Target, the thiamine biosynthesis protein ThiS from Aquificaceae: MRIKVNGEYFDFEKPINILELIEFFGVKLRPVGLAVAINEDIVPKSKYQETFVKDGDCVEIIELVGGG

Starting binder, a nanobody (VHH): QVQLQESGGGLVQAGGSLRLSCAASGSTSSINVTGWYRQAPGKEREFVAGISSGIAIQYADSVKGRFTISRDNAKNTVYLQMNSLKPEDTAVYYCAVGVGSIPLSEIKRESSYDYWGQGTQVTVSS

Predicted complex (target, then binder):
Amino acid sequence: MRIKVNGEYFDFEKPINILELIEFFGVKLRPVGLAVAINEDIVPKSKYQETFVKDGDCVEIIELVGGG
Amino acid sequence: QVQLQESGGGLVQAGGSLRLSCAASGSTSSINVTGWYRQAPGKEREFVAGISSGIAIQYADSVKGRFTISRDNAKNTVYLQMNSLKPEDTAVYYCAVGVGSIPLSEIKRESSYDYWGQGTQVTVSS
Repeated sequence: MRIKVNGEYFDFEKPINILELIEFFGVKLRPVGLAVAINEDIVPKSKYQETFVKDGDCVEIIELVGGG
Repeated sequence: QVQLQESGGGLVQAGGSLRLSCAASGSTSSINVTGWYRQAPGKEREFVAGISSGIAIQYADSVKGRFTISRDNAKNTVYLQMNSLKPEDTAVYYCAVGVGSIPLSEIKRESSYDYWGQGTQVTVSS
């Protein structure tokens, strides 16, 4: 499975949900300052664990970093 | 401490294939990421491919579809299968490993890699 995350391609050997994906990128789930989009559609945080990325997906992980 | 031994380099004609091996010894249970870099004469060292904990793989654009990185956990060995080789692939190829927690966004970053092999020469003739 190949996906694009923040402009870079990655190959994964198994299915990955959004919660696992952000963890692999060192991003902690939080109520503000975090958004994830798949193919330009924002995924609600309540849906991260049940939403899996598919081959060819374009994922954007957006963090509003204020120094930490 | 981790020690790395590369092998499998050599001379090959354009269009040919080589398989590089990177055997790790020592404190291998701490390895989080293994990568291949290459350096051609007069050029800066560049990322080729990396594999993180057997979960995710990343390739440089110039080798995508031609090179495959894989891992044999039983042998603590990472391979780089290089197919459809071109003269511009000529370089010294280095294996490197990073220990500790390394996010996927940092696979291409040289500072993620703590231990480096001595390199193996790959020469592709036209």

The site on ThiS centered on an aromatic patch, with Phe10 and Phe12 on a strand and Phe24 and Phe25 on a helix, bordered by the charged Arg2, Glu8, Asp11 and Glu13. The nanobody met it mainly through residues 55 to 58 of CDR2 and residues 103 to 105 and 108 of CDR3. Numbering is sequential along each chain and follows no antibody scheme. All structures and outcomes here were computed, so they are predictions of binding and not measurements.

The first candidate, Ile57→Arg + Gln58→Ser, scored below the starting design. Binder Arg57 kept the backbone hydrogen bond to target Asp11 and added a salt bridge to Glu13, while Ser58 still lay against target Phe10. Nearby, binder Ile55 gained a backbone hydrogen bond to target Glu13 but lost contact with Phe12. The new polar contacts may not have made up for poorer coverage of the aromatic patch, and the starting design was kept.

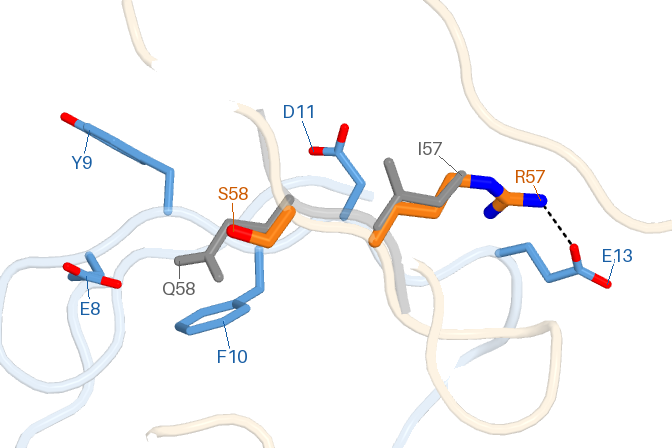
Ile57→Arg + Gln58→Ser, with old side chains in gray, new ones in orange and target residues, including Phe10, Asp11 and Glu13, in blue. Only one of the repeated predictions is pictured each time, with dashes for its possible hydrogen bonds; the text follows the consensus of the predictions, so the two can differ.

Ile57→Glu + Pro103→Met was predicted to weaken binding greatly. Binder Ile57 had bonded to the backbone of target Asp11, and Pro103 had rested on target Phe25. The candidate could not be placed reliably, so its contacts were unknown. A glutamate near the target's acidic Asp11 and Glu13 might be repelled, although the methionine could also have contributed.

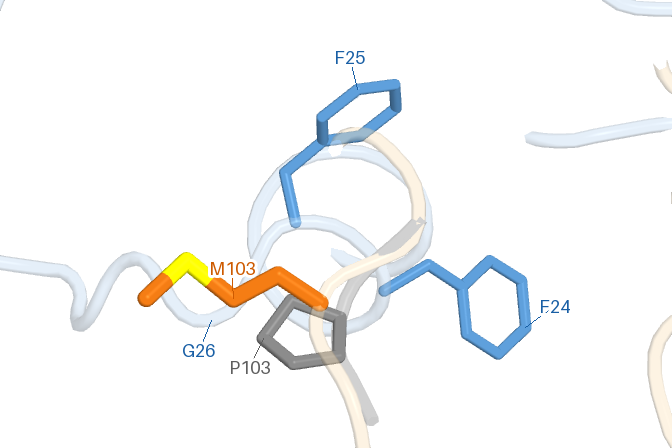
Pro103→Met, overlaid on the earlier design's pose, beside target Phe24, Phe25 and Gly26.

With Ile55→Leu + Gln58→Arg, predicted binding was much weaker. The binder's Ile55 had sat against target Phe12 and Phe24, and its Gln58 against Phe10, but no dependable arrangement emerged for their replacements. Leucine keeps the hydrophobicity of isoleucine while moving the branch point, and arginine adds length and charge, so either might have fitted the rings poorly.

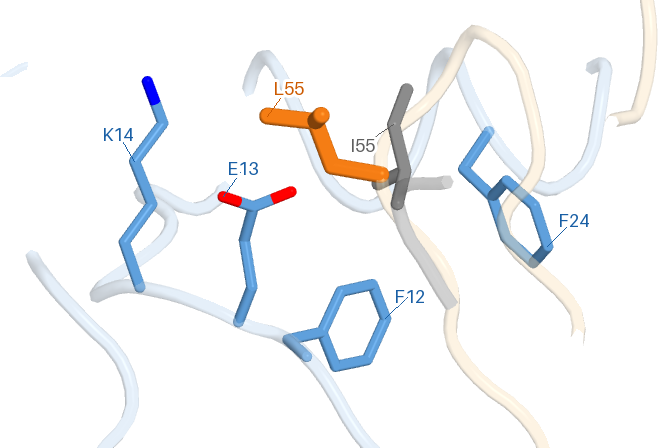
Ile55→Leu near target Phe12, Glu13 and Phe24.

Ile57→Lys + Leu104→Arg gave a large predicted loss and left the binding geometry uncertain. Binder Leu104 had nestled among target Phe10, Phe12, Phe24 and Phe25, with a backbone hydrogen bond to Phe24. Burying a charge in such a nonpolar spot is usually costly. That seems a likelier cause than lysine at binder position 57, whose backbone could in principle still pair with target Asp11.

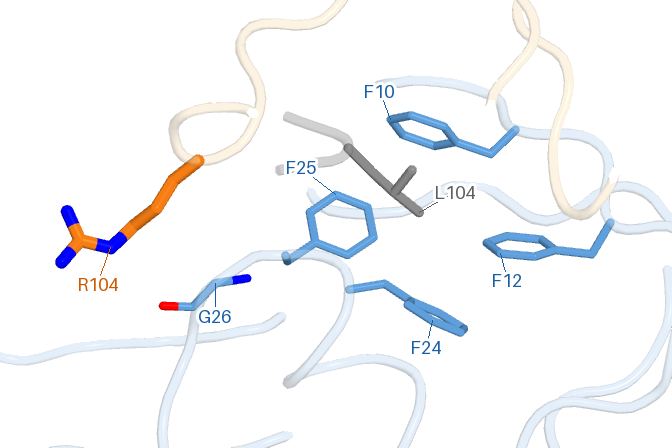
Leu104→Arg, superimposed on the earlier pose, among target Phe10, Phe12, Phe24 and Phe25.

The candidate carrying Ile55→Arg + Leu104→Ile was expected to be a far weaker binder. Both original side chains had touched target Phe12 and Phe24, and no trustworthy complex was obtained after the change. Arginine brought a charge to a hydrophobic contact, while isoleucine, branching closer to the backbone, may not have reached between the rings as leucine had.

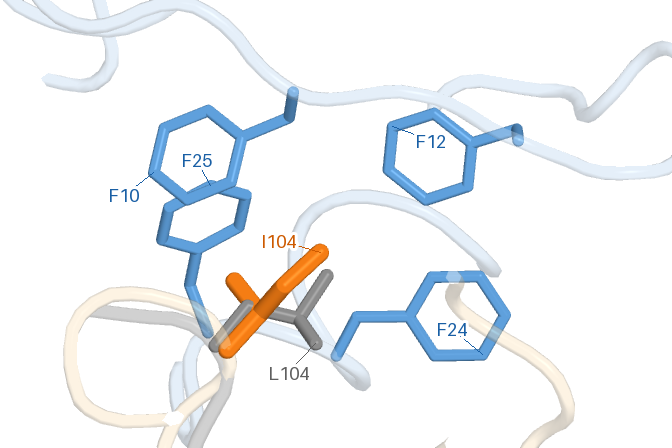
Leu104→Ile with target Phe10, Phe12, Phe24 and Phe25.

Ala56→Pro + Ser105→Lys scored far below the starting design. Binder Ala56 had contacted target Phe12, and Ser105 target Phe25; where the new residues would sit was unclear. Proline restricts the backbone and could have distorted CDR2 right beside its hydrogen bond to target Asp11. Lysine, meanwhile, put a long, charged chain where a small one had met an aromatic ring.

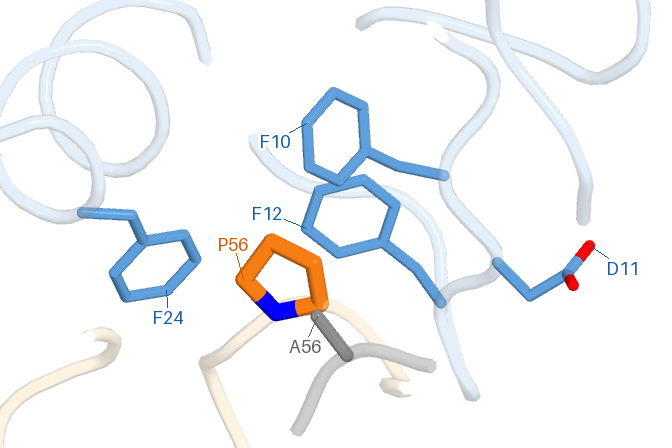
Ala56→Pro beside target Phe10, Asp11 and Phe12.

For Ile55→Thr + Ile107→Met, the result was a predicted loss. Binder Ile55 had leaned on target Phe12 and Phe24, whereas Ile107 had only grazed target Phe10. Threonine is branched like isoleucine but smaller and more polar, so it may have covered the rings less well. The modelled complex was too uncertain to confirm this.

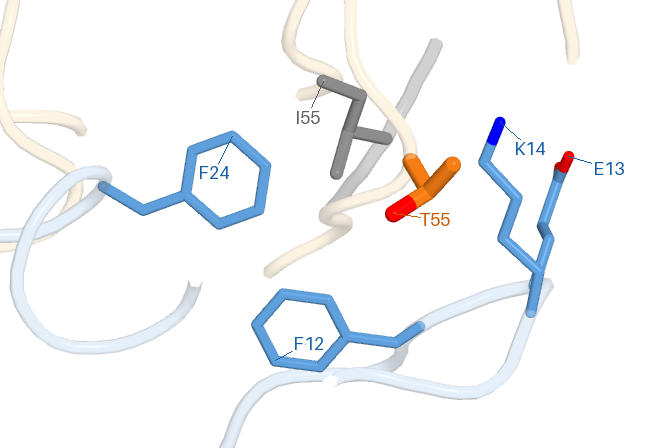
Ile55→Thr near target Phe12, Glu13 and Phe24.

Predicted binding was far weaker after Ala56→Pro + Leu104→Ala, and the nanobody had no well-defined position. Alanine lacks most of the hydrocarbon that binder Leu104 had set among the target's phenylalanines, and would probably leave a gap. Proline again replaced the alanine next to target Phe12, but it was never tried alone, so its share of the loss was unknown.

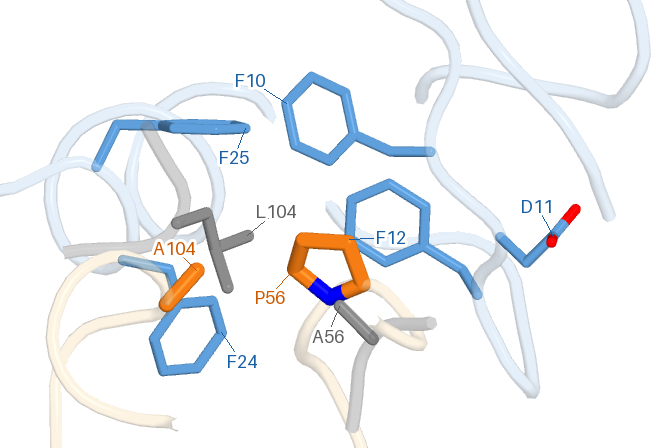
Ala56→Pro + Leu104→Ala with target Phe10, Phe12, Phe24 and Phe25.

Ala56→Tyr + Gln58→Met was predicted to weaken binding sharply. The original binder residues had met target Phe12 and Phe10, respectively, and the new contacts could not be established. Larger, more hydrophobic side chains can suit an aromatic surface, but only where they fit, and a tyrosine may have been too big for the space alanine occupied.

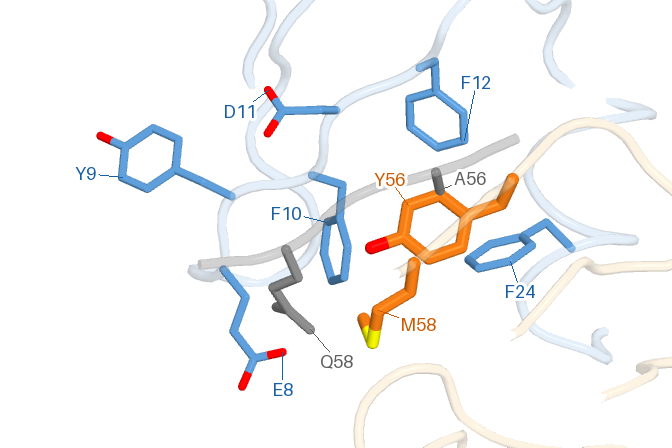
Ala56→Tyr + Gln58→Met facing target Glu8, Phe10, Phe12 and Phe24.

Ile57→Arg + Pro103→Tyr gave a large predicted gain. Binder Arg57 kept the backbone bond to target Asp11, and its side chain lay along Glu13 and formed a salt bridge with it. Where binder Pro103 had reached only target Phe25, tyrosine spread across Phe24, Phe25 and Gly26. The close approach of like charges between binder framework Lys64 and target Arg2 also disappeared.

Charge pairing at the rim and broader aromatic contact on the helix plausibly both helped. The same arginine had scored below the start when paired with Ser58, so its salt bridge did not guarantee a gain. This candidate became the best design so far, and both substitutions were carried forward.

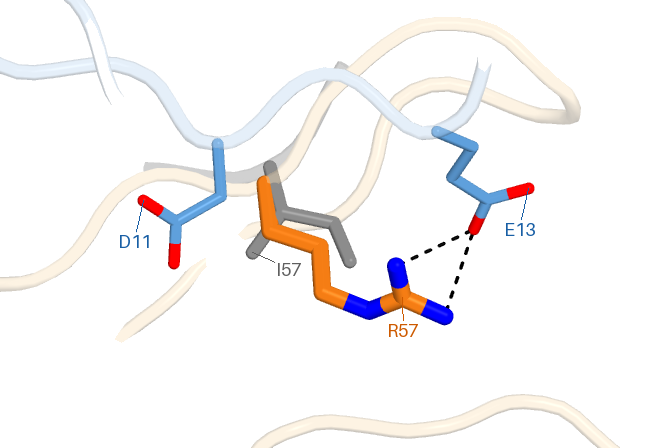
Ile57→Arg beside target Asp11 and Glu13.

Built on that design, Leu104→Trp + Lys108→His scored far below it, with no reliable placement on the target. Tryptophan is hydrophobic but may have been too bulky for the space binder Leu104 filled among the target's phenylalanines. Binder Lys108 had formed a salt bridge with target Glu8, which a shorter, mostly neutral histidine would be unlikely to maintain.

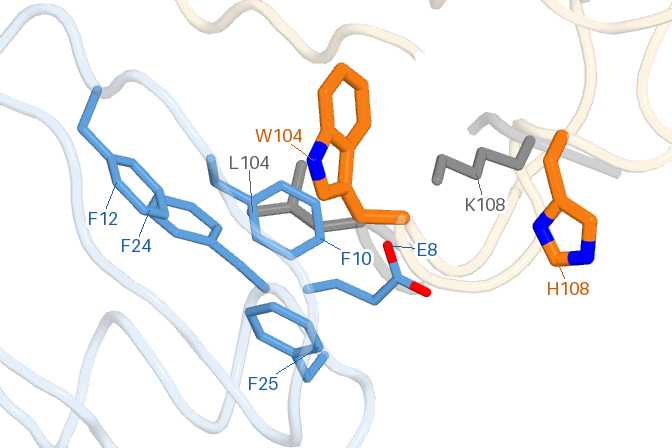
Leu104→Trp + Lys108→His, overlaid on the earlier pose, with target Glu8, Phe10, Phe12, Phe24 and Phe25.

With Gln58→Val + Tyr59→Phe, the nanobody was expected to be a much weaker binder. In the best design so far, binder Gln58 lay against target Phe10 and hydrogen-bonded to Glu8, while Tyr59 only brushed target Arg2 and Asp11. Both substitutions removed polar groups, and valine also shortened the reach at position 58. That may have mattered, but the candidate's own contacts were unresolved.

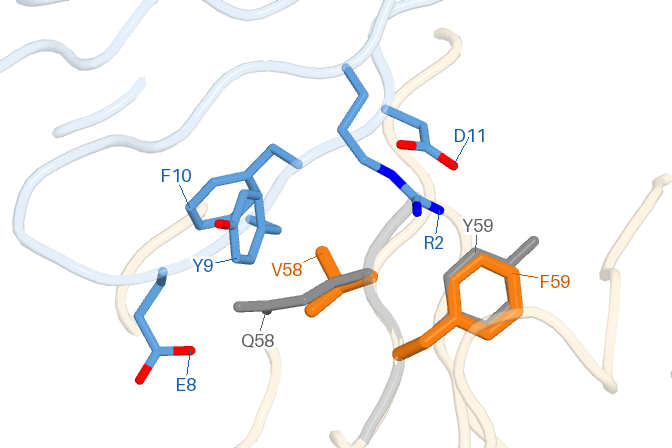
Gln58→Val + Tyr59→Phe, placed on the earlier pose, near target Arg2, Glu8, Phe10 and Asp11.

Ala56→Lys + Tyr103→Leu led to a steep predicted loss and an uncertain complex. Lysine put length and charge where binder Ala56 had sat against target Phe12. Leucine gave up the broad, flat ring with which binder Tyr103 had covered target Phe24, Phe25 and Gly26. Either change could account for the result.

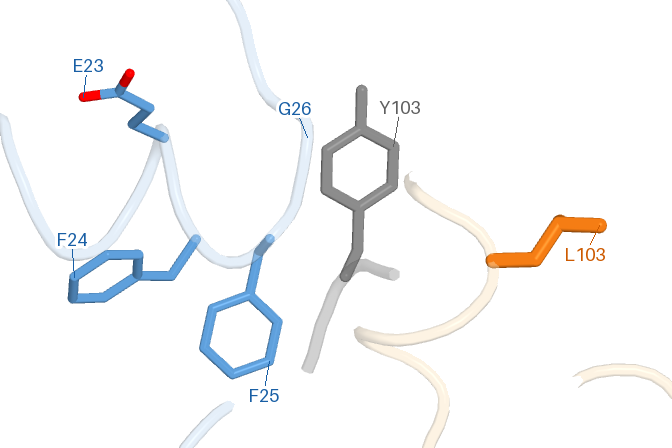
Tyr103→Leu, superimposed on the earlier pose, beside target Phe24, Phe25 and Gly26.

After Tyr103→Arg + Ser105→Ala, predicted binding was much weaker than for the best design so far. Both original binder residues had touched target Phe25, and neither replacement could be located with confidence. Arginine can stack on aromatic rings but may have been too polar to stand in for tyrosine here. The loss of the serine hydroxyl could not be assessed separately.

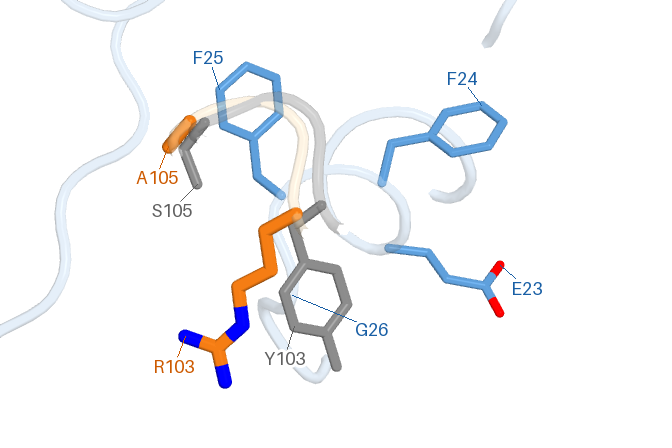
Tyr103→Arg + Ser105→Ala with target Glu23, Phe24, Phe25 and Gly26.

Ile55→Tyr + Tyr59→Asp was predicted to weaken binding substantially. Binder Ile55 had contacted target Phe12 and Phe24 and, in the best design so far, bonded to the backbone of Glu13. Tyrosine lost those interactions and lay against target Glu13 and Lys14 instead, suggesting that it did not fit the same niche. Binder Asp59 kept only a glancing contact with target Arg2, and binder Lys64 no longer rested against that arginine.

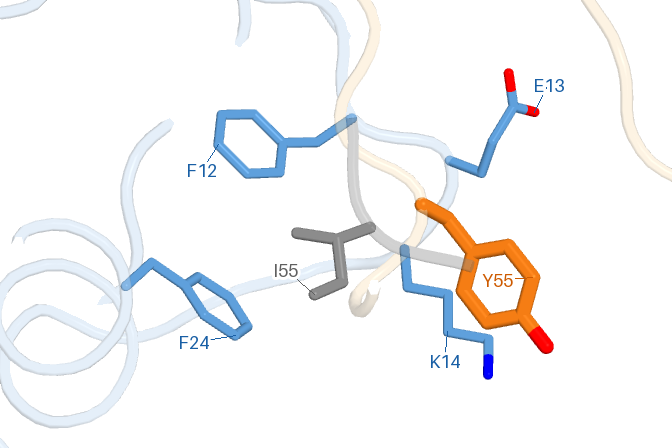
Ile55→Tyr near target Phe12, Glu13, Lys14 and Phe24.

The pair Ile55→Trp + Leu104→Ile scored far below the best design so far and yielded no dependable binding mode. It altered binder side chains that shared target Phe12 and Phe24. Tryptophan may have been too large at position 55, and isoleucine the wrong shape at 104. Because isoleucine had again come with a change at 55, its own effect remained open.

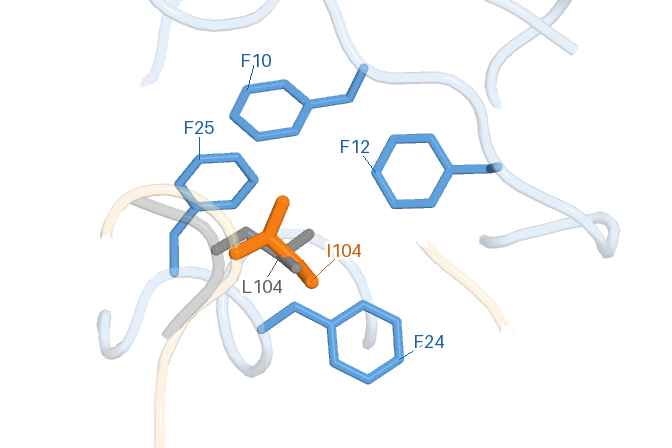
Leu104→Ile, overlaid on the earlier pose, among target Phe10, Phe12, Phe24 and Phe25.

Arg57→Tyr + Leu104→Met produced a large predicted loss. Tyrosine could not supply the charge that had paired binder Arg57 with target Glu13, and flexible methionine may have filled the aromatic patch less snugly than binder Leu104. Both explanations rest on the earlier contacts, since the new ones were not reliably modelled.

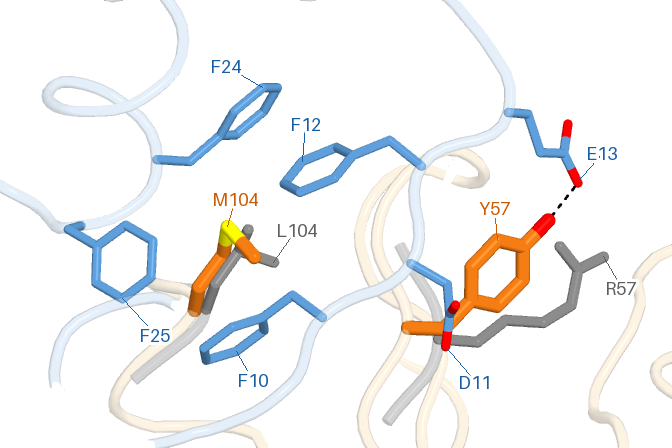
Arg57→Tyr + Leu104→Met with target Asp11, Glu13 and the neighboring phenylalanines.

With Ser53→Ile + Ser101→Arg, predicted binding was stronger, and both substitutions were kept. Neither binder position, 53 in CDR2 or 101 in CDR3, made a persistent contact with the target before or after the change. The contacts therefore did not explain the gain, and it could not be assigned to either substitution.

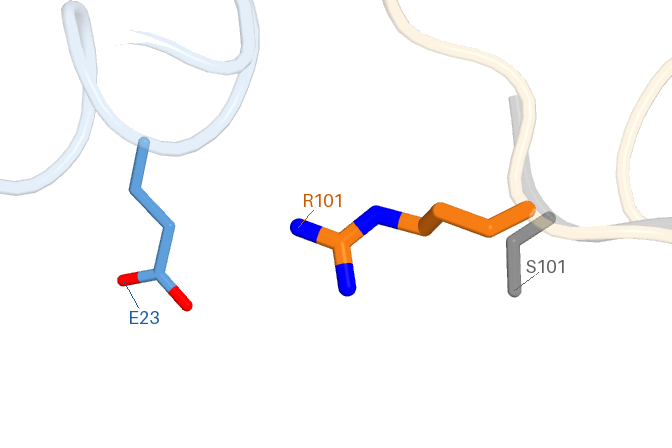
Ser101→Arg shown with target Glu23.

The best design overall carried Ser53→Ile + Ile57→Arg + Ser101→Arg + Pro103→Tyr. It was expected to be a much stronger binder than the start, and its interface was modelled with confidence. Its sequence was: QVQLQESGGGLVQAGGSLRLSCAASGSTSSINVTGWYRQAPGKEREFVAGISIGIARQYADSVKGRFTISRDNAKNTVYLQMNSLKPEDTAVYYCAVGVGRIYLSEIKRESSYDYWGQGTQVTVSS

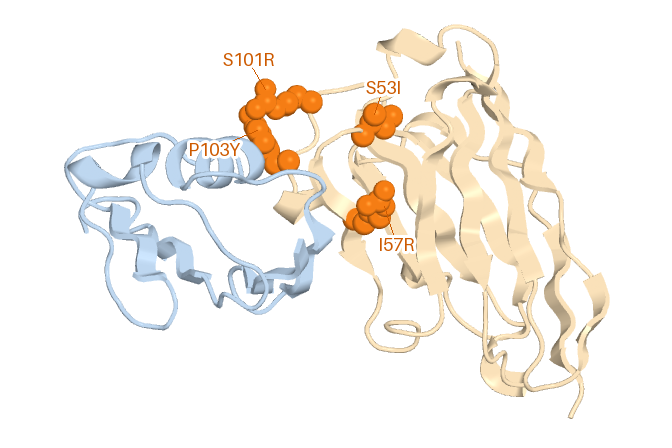
The whole final complex, with the target in pale blue, the binder in pale orange and the side chains that differ from the start as orange spheres.

Against ThiS, the predictions favored a binder that covered target Phe10, Phe12, Phe24 and Phe25 with closely fitting side chains: leucine at binder position 104 in the middle, isoleucine at 55 on one side and an aromatic tyrosine at 103 over the helix. Small residues at 56 and 105 and glutamine at 58 completed that surface. Backbone hydrogen bonds tied binder residues 55, 57 and 104 to target Glu13, Asp11 and Phe24, respectively. At the rim, the favored design paired positive binder residues with target acids, Arg57 with Glu13 and Lys108 with Glu8. Binder Ile53 and Arg101 were favored together, for no evident structural reason.

The predictions disfavored candidates that changed the size, shape or polarity of binder residues 55 and 104, put proline or a large side chain at 56, replaced Gln58 or Tyr103, or gave up the positive charges at the rim. Because substitutions always came in pairs, these preferences for individual positions remain inferences.